The target is a MobA-like NTP transferase domain-containing protein from Roseovarius.

Target sequence: MRGRDKLLETVDGTPLLLRQTRRALTLGLPVLVTLPNETDMRAASLKPALAGLDTRAVPDAASGISASLRVAAHWAMEQGMDGLMIVLPDMPDLTAEDMQAVAALHADHPREVIRATDAQGRFGHPTLLPARLLPALITLGGDTGAREVIARETVRPCPLDGPRATLDLDTPEAWAAWRAAKG

Starting minibinder sequence: MRSEEDAARIAEVLRAYSESARLFPDEHPNGAILAAPDDPEDARRDDYVYIYVFATDDGRFRVVARRGDRLKARETYDRLEDLLEFLRDYIRQ

Predicted structure:
Amino acid sequence: MRGRDKLLETVDGTPLLLRQTRRALTLGLPVLVTLPNETDMRAASLKPALAGLDTRAVPDAASGISASLRVAAHWAMEQGMDGLMIVLPDMPDLTAEDMQAVAALHADHPREVIRATDAQGRFGHPTLLPARLLPALITLGGDTGAREVIARETVRPCPLDGPRATLDLDTPEAWAAWRAAKG
Amino acid sequence: MRSEEDAARIAEVLRAYSESARLFPDEHPNGAILAAPDDPEDARRDDYVYIYVFATDDGRFRVVARRGDRLKARETYDRLEDLLEFLRDYIRQ
């Protein structure tokens, strides 16, 4: 992956970003993909999914995930959303059903932070933040992501099977192991 | 389509609710103003409020206002004065 965009690597002929975006779109909820810029090859890979998809450029993408979260918080607030579900596209095992399970818990517990857990009970993604926390996302800085906003919150777990909530493809070794396990 | 004068007038009304009412020109294409309580502990309150105002691409004003876990307003105004009247009334609640 060094020097290459891992989200454009293919799985069964489909770029990873598009694959995971399509899964999110099946929920019938608004979906935003944040991008480093409009000429990014990631933007081009999303053309097949444009119906129902929003995209926004992140002015300072190099500053880390906090910049993307600030843009997403603006997007959610301007639409009056009840919550913001964070899904990382480099987590290839997350399914539409996993996202739906988190969304269903939000419907029952609309003020709570909800996070998926892996089989060992470790928190991961999807992570859903209720609307009351969206203003705090706008003030994020550095590379802590949503962790700083969540740190003082009670979190409702949404258990997922196996490593799905925590497995990401951040190294060539992780990709190789994941492809081998897939069969 | 939004002017600096319009933003200043909106922020002045919102500061009756929050001293930190703030414009976000870099993170919203037409500029946005957020009023939320200055203390992050207030986000846990059942009656936590935020007011989010932005300009649409066609120069209208849109407000999204939330109290606790409920959306209370999602309104669009052609005229700045109608927006300001709404904001003053909402803040009094």

All structures and binding changes described here are computational predictions, not laboratory observations.

The first variant changes F to V at position 24, a binder strand position that rests against the target's H74 and I138. Our model estimates that this does not change binding, so the starting design remains the running best. Valine reaches the same residues, which suggests that an aromatic ring is optional here.

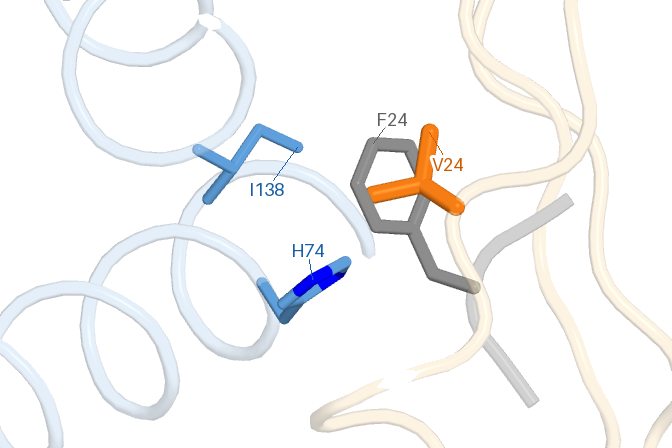
F to V at position 24, with the old side chain in gray, the new one in orange, and target residues H74 and I138 in blue. Each close-up shows one of several predicted models, with close polar atoms joined by dashes; the text goes by what most predictions agree on, which may be fewer bonds.

Next comes R to K at position 66. From its strand, the arginine forms a salt bridge with target D82, hydrogen bonds to the backbone of G80 and M81, and touches A131. The edit is predicted to render the binder neither more nor less potent, and is not kept. Lysine loses A131 but preserves the charge and polar contacts, probably making it a fair substitute.

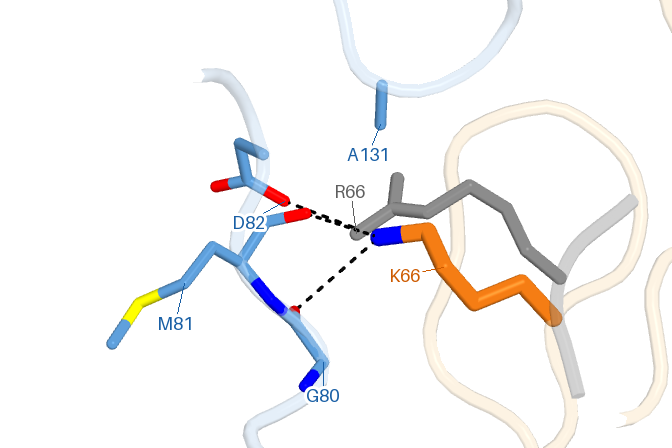
R to K at position 66, with target G80, M81, D82 and A131.

One variant combines Y to L at position 52, V to A at 64, R to Q at 66 and D to P at 69. The binder's Y52, on a strand, hydrogen bonds to target H74 and lies against H74, M77 and E78. Its V64 touches target E78, R66 pairs with target D82, and loop residue D69 meets target R111. With these edits in place, predicted binding is weaker than for the running best. Leucine loses H74 and glutamine loses the salt bridge, although binder K72 picks up D82. Either loss could contribute.

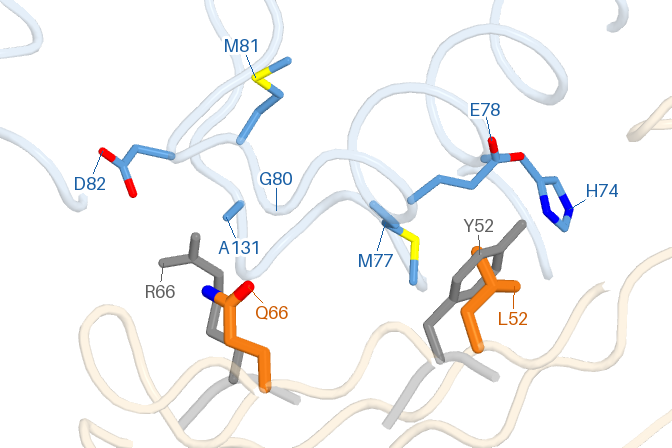
Y to L at position 52 and R to Q at 66, with target residues including H74, M77, E78 and D82.

Consider D to G at position 46, where a loop aspartate forms a salt bridge with target R111. Relative to the running best, computed affinity is neither raised nor lowered, and the aspartate stays. Glycine only grazes R111, so the bridge seems to add little in this design.

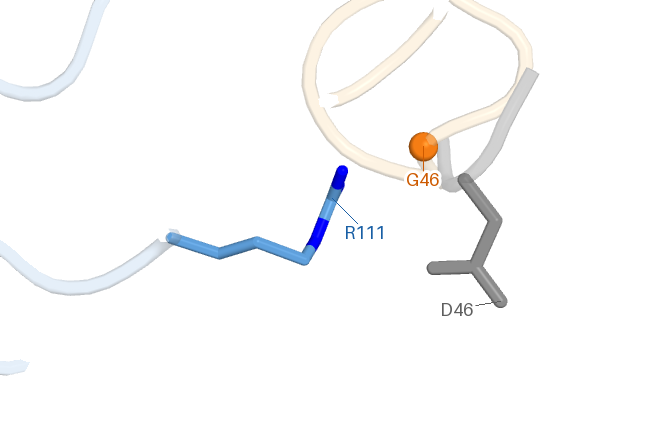
D to G at position 46, with target R111.

The next variant has E to D at position 27, A to V at 43, R to K at 66 and D to S at 69. The binder's loop residue E27 makes a salt bridge to target R70 and a hydrogen bond to H74, while its helical A43 brushes target R132. Positions 66 and 69 meet target D82 and R111, respectively. Our model estimates that binding is unchanged, and none of the edits is retained. The hydrogen bond to H74 goes, but the salt bridges to R70 and D82 survive, which may explain the tolerance.

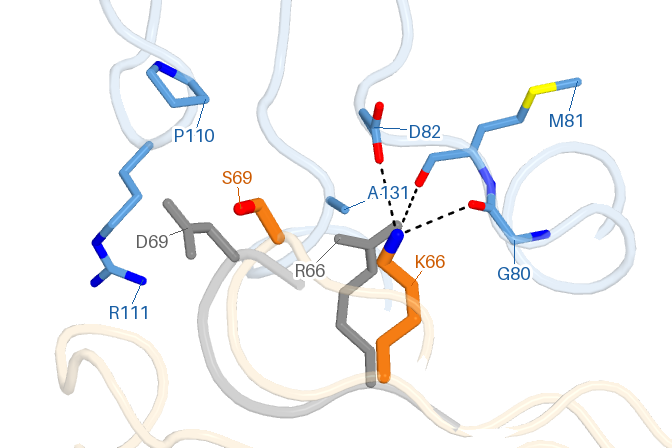
R to K at position 66 and D to S at 69, with target residues including G80, D82, R111 and A131.

P to D at position 40 replaces a proline in the binder's second helix that has no steady contact with the target. This is predicted to leave the binder about as potent as before, so proline stays. The aspartate forms a salt bridge with target R152 while binder E41 loses its own, apparently trading one charge pair for another.

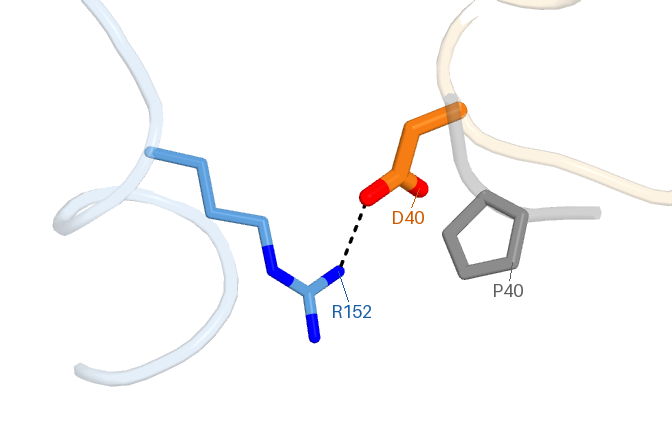
P to D at position 40, with target R152.

Now take F to E at position 24, A to S at 32, A to S at 43 and V to T at 49. The phenylalanine lies against target H74 and I138, the alanines skim H74 and R132 respectively, and the valine has no lasting target contact. With these edits, modelled binding is about the same as for the running best, which stands. Glutamate keeps I138 but loses H74, and the backbone of binder S43 hydrogen bonds to target R111. Small gains and losses may cancel.

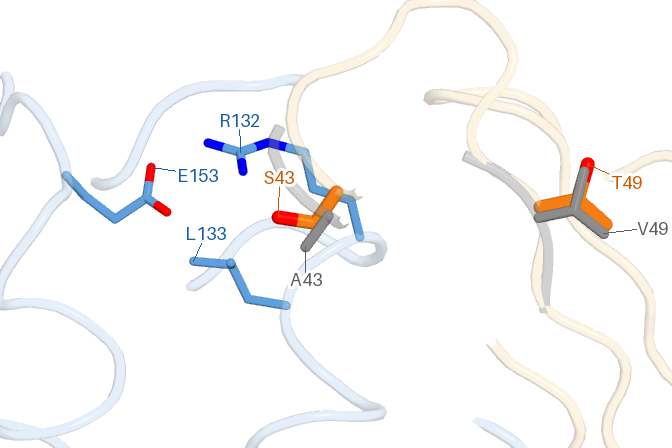
A to S at position 43 and V to T at 49, with target R132, L133 and E153.

Consider Y to W at position 50, a strand residue that sits against target M77 and P135. Predicted affinity is raised, and this variant becomes the running best. Tryptophan keeps those contacts and adds a hydrogen bond to the backbone of target A131, while the backbone of binder A43 gains one to target R111. The broader ring plausibly covers the nonpolar methionine and proline more fully, so the gain need not come from hydrogen bonding.

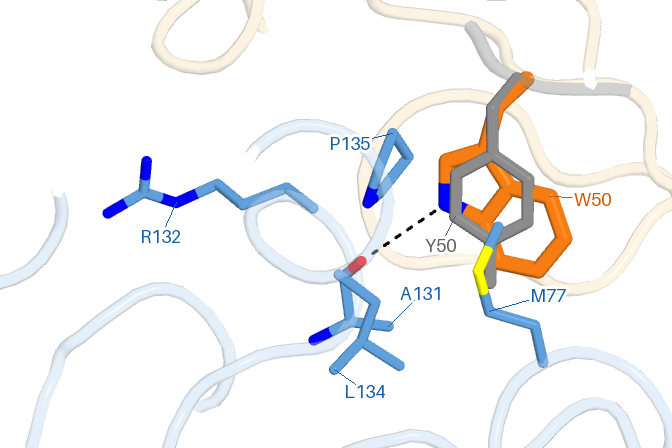
Y to W at position 50, with target residues including M77, A131 and P135.

On that background come L to K at position 34, A to L at 43, R to L at 45 and Y to F at 48. The binder's L34, on a strand, nestles against target M77, P135 and I138. The backbones at 43 and 45 hydrogen bond to target R111, and positions 43 and 48 both contact target R132. Our model estimates that these edits greatly diminish binding. It cannot place the binder reliably, so there are no new contacts to interpret. Putting a charged lysine on a nonpolar patch is a reasonable suspect, though it is not tested alone.

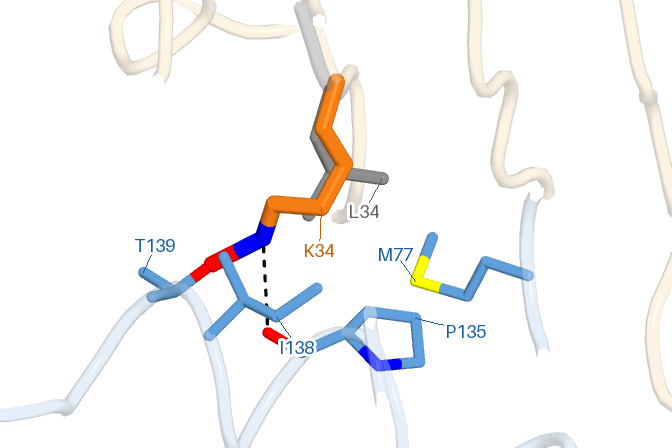
L to K at position 34, with target M77, P135, I138 and T139.

Another variant carries F to L at position 24, D to G at 46, Y to I at 48 and D to L at 69. The phenylalanine contacts target H74 and I138, the tyrosine contacts R132, and both aspartates lie by R111. The combination renders the binder less potent in the prediction. The new side chains keep similar neighbors, but the backbones of binder A43 and R44 lose their hydrogen bonds to target R111. A more flexible glycine loop might contribute, although that edit was neutral in the starting design.

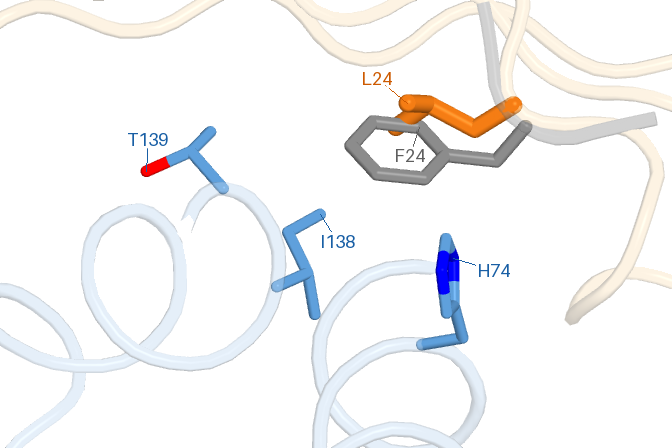
F to L at position 24, with target H74, I138 and T139.

Next are D to Y at position 26, R to F at 44, R to M at 66 and D to N at 69. The binder's D26 grazes target P59, and its D69 touches target R111. The arginines at 44 and 66 form salt bridges with target E153 and D82, respectively. With these edits in place, predicted binding is stronger than for the running best, and all are carried forward.

Binder N69 now hydrogen bonds to the backbone of target P110, A131 and R132. The phenylalanine meets target E153, the methionine meets G80, and the tyrosine still only grazes P59. Asparagine's amide can both donate and accept hydrogen bonds, which may suit this exposed backbone well enough to outweigh the lost salt bridges. The credit, however, belongs to the group.

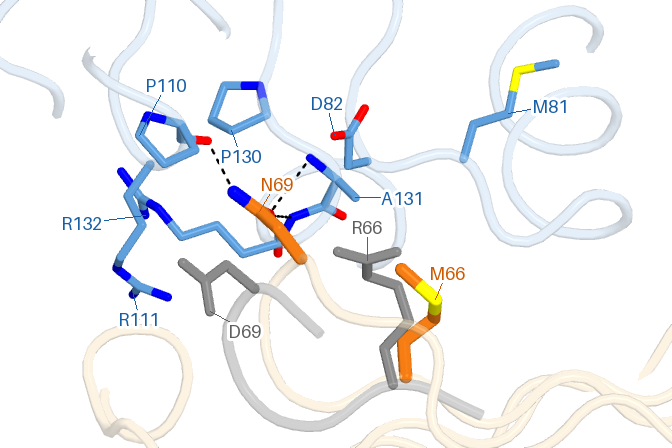
D to N at position 69 and R to M at 66, with target residues including D82, P110, A131 and R132.

Consider L to A at position 34, A to I at 36, F to D at 44 and Y to R at 48. The leucine covers target M77, P135 and I138, the phenylalanine touches E153, and the alanine and tyrosine sit at the fringe of P135. Relative to the running best, computed affinity is lowered. Binder A34 scarcely reaches target I138, and positions 44 and 48 lose steady contact. The new isoleucine settles against target P135 and I138, but seemingly cannot make up for the lost packing.

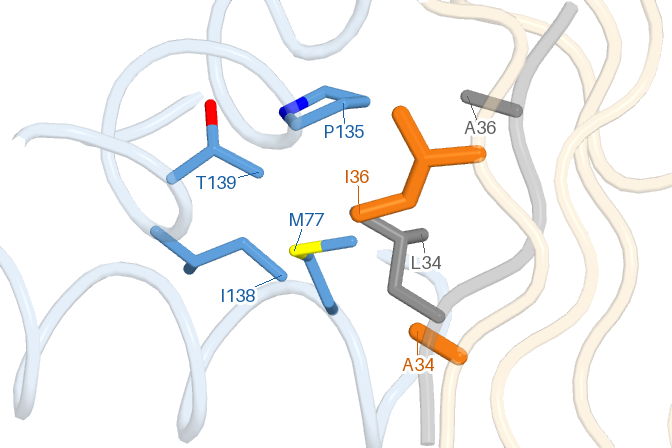
L to A at position 34 and A to I at 36, with target M77, P135, I138 and T139.

The following variant makes the edits S to P at position 18, R to E at 22, W to M at 50 and F to Y at 54. The serine has no steady target contact, the arginine hydrogen bonds to the backbone of target T139, the tryptophan covers M77 and P135, and the phenylalanine touches E78. Our model estimates that binding falls sharply. Positions 50 and 54 keep their partners, but glutamate loses T139, and binder F24 comes away from target H74 and I138. Both the charge reversal and the loss of the large ring could be involved.

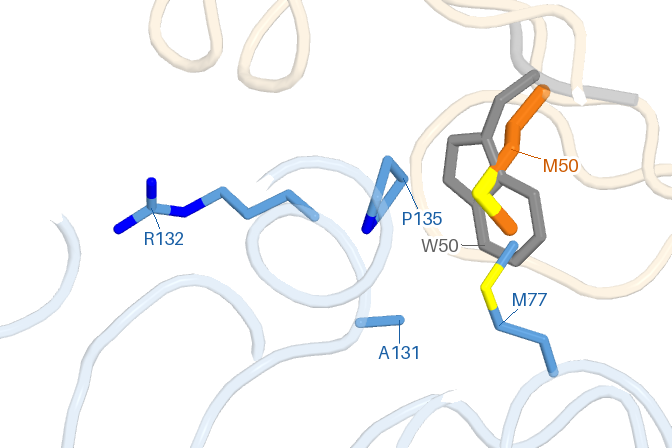
W to M at position 50, with target M77, A131, R132 and P135.

Y to E at position 52 changes only the tyrosine that hydrogen bonds to target H74 and spans H74, M77 and E78. This is predicted to render the binder far less potent. Glutamate retains the hydrogen bond and the M77 contact, but no longer packs against H74 or E78. The likely lesson is that the ring's surface matters, and that a negative charge is unwelcome beside the target's acidic E78.

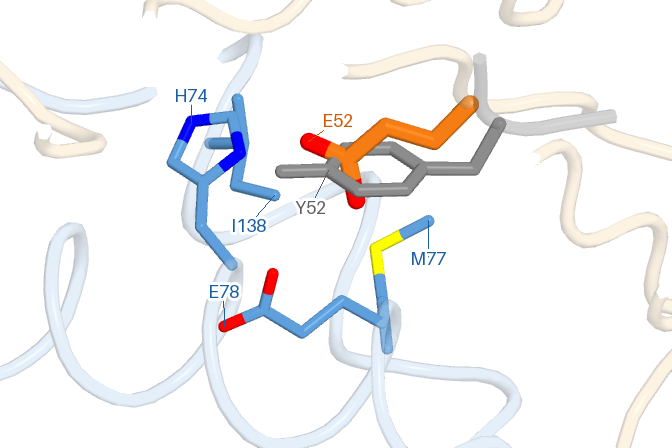
Y to E at position 52, with target H74, M77, E78 and I138.

E to V at position 27 replaces the loop glutamate that pairs with target R70 and hydrogen bonds to H74. With valine in place, binding is expected to be weaker than for the running best. Valine makes no steady contact, and binder P29 loses target R56. Since aspartate was tolerated here in an earlier combination, negative charge near R70 looks like the useful feature.

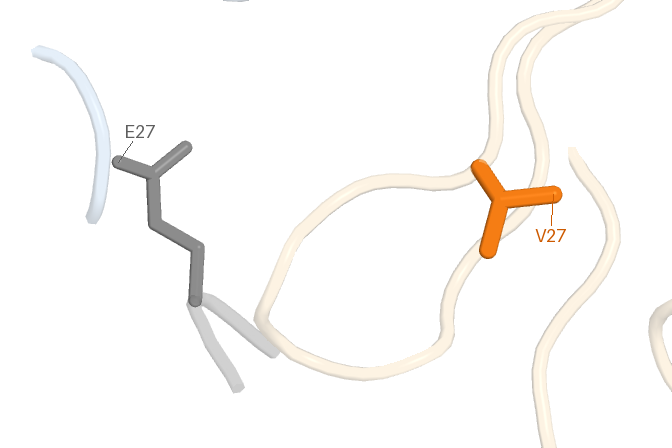
E to V at position 27, with the old binder laid onto the new pose.

Consider A to L at position 43, where the helical alanine engages target R111 through a backbone hydrogen bond. Predicted affinity is raised, making this the running best. That bond gives way to packing against target A136 and L140. Binder P40 also gains target L140, and binder F44 gains target L133 and a backbone hydrogen bond to R132. The larger side chain appears to seat the helix on a nonpolar patch. This edit was also in the much weaker variant with lysine at 34, showing how a combination can conceal a potentially useful change.

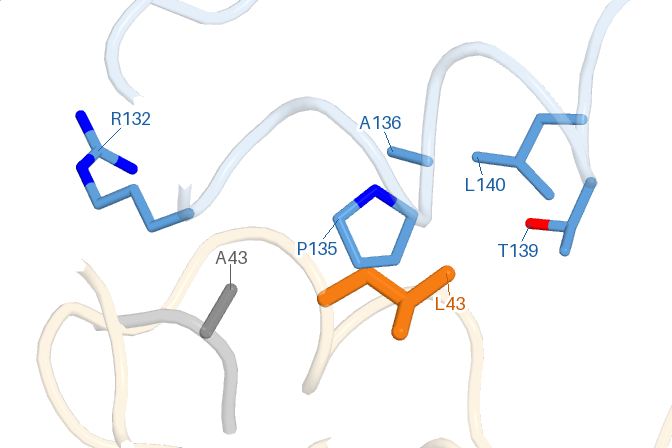
A to L at position 43, with target residues including R132, A136 and L140.

Then come Y to N at position 26, E to R at 27, D to M at 46 and W to Y at 50. The tyrosine skims target P59, the glutamate pairs with R70, the aspartate now pairs with R111 and R132, and the tryptophan covers M77, A131 and P135. Our model estimates that these edits diminish binding, and they are dropped. Those salt bridges disappear, and the binder's helix loses target L140. The new arginine may also be repelled by target R70. Tyrosine at 50 hydrogen bonds to the backbone of target A131, apparently too little to compensate.

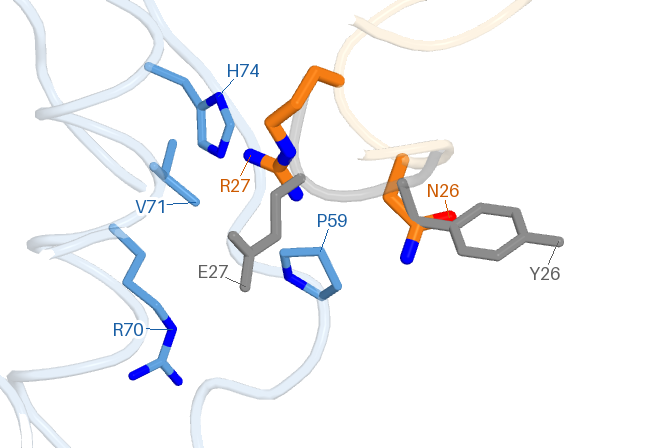
E to R at position 27 and Y to N at 26, with target P59, R70, V71 and H74.

The best design overall carries Y to W at position 50, D to Y at 26, R to F at 44, R to M at 66, D to N at 69 and A to L at 43. It is predicted to bind far better than the starting design, with a confidently modelled interface.

Final sequence: MRSEEDAARIAEVLRAYSESARLFPYEHPNGAILAAPDDPEDLFRDDYVWIYVFATDDGRFRVVAMRGNRLKARETYDRLEDLLEFLRDYIRQ

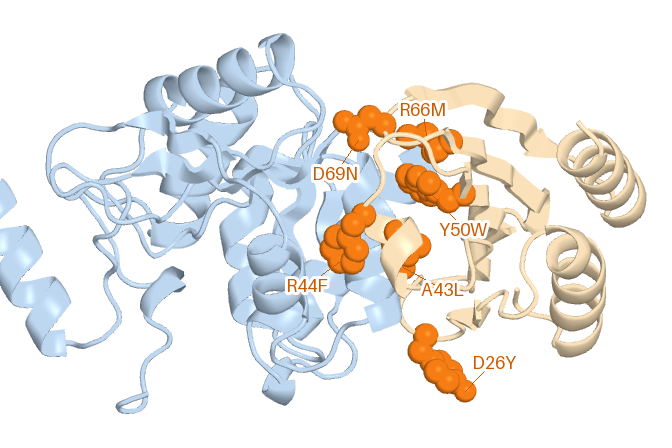
The whole final complex, with the target in pale blue, the binder in pale orange, and side chains that differ from the start as orange spheres.

For this target, the predictions favor broad nonpolar coverage from the binder's strands: leucine at 34 and tryptophan at 50 over target M77 and P135, and tyrosine at 52 across target H74, M77 and E78. They also favor hydrophobic side chains on the binder's second helix, where L43 and F44 together reach target L133, A136, L140 and V149.

Around that core, the preferred designs have an acidic residue at 27 facing target R70, and an asparagine at 69 that hydrogen bonds to the target's backbone, though the asparagine is never tested alone. There is more freedom at 24, where valine serves as well as phenylalanine, and at 66, where the best design does without a salt bridge.

The predictions argue against an acid at 52 and against removing the acid at 27. Less directly, from combined edits, they also warn against shrinking or charging the leucine at 34 and against giving up the large ring at 50.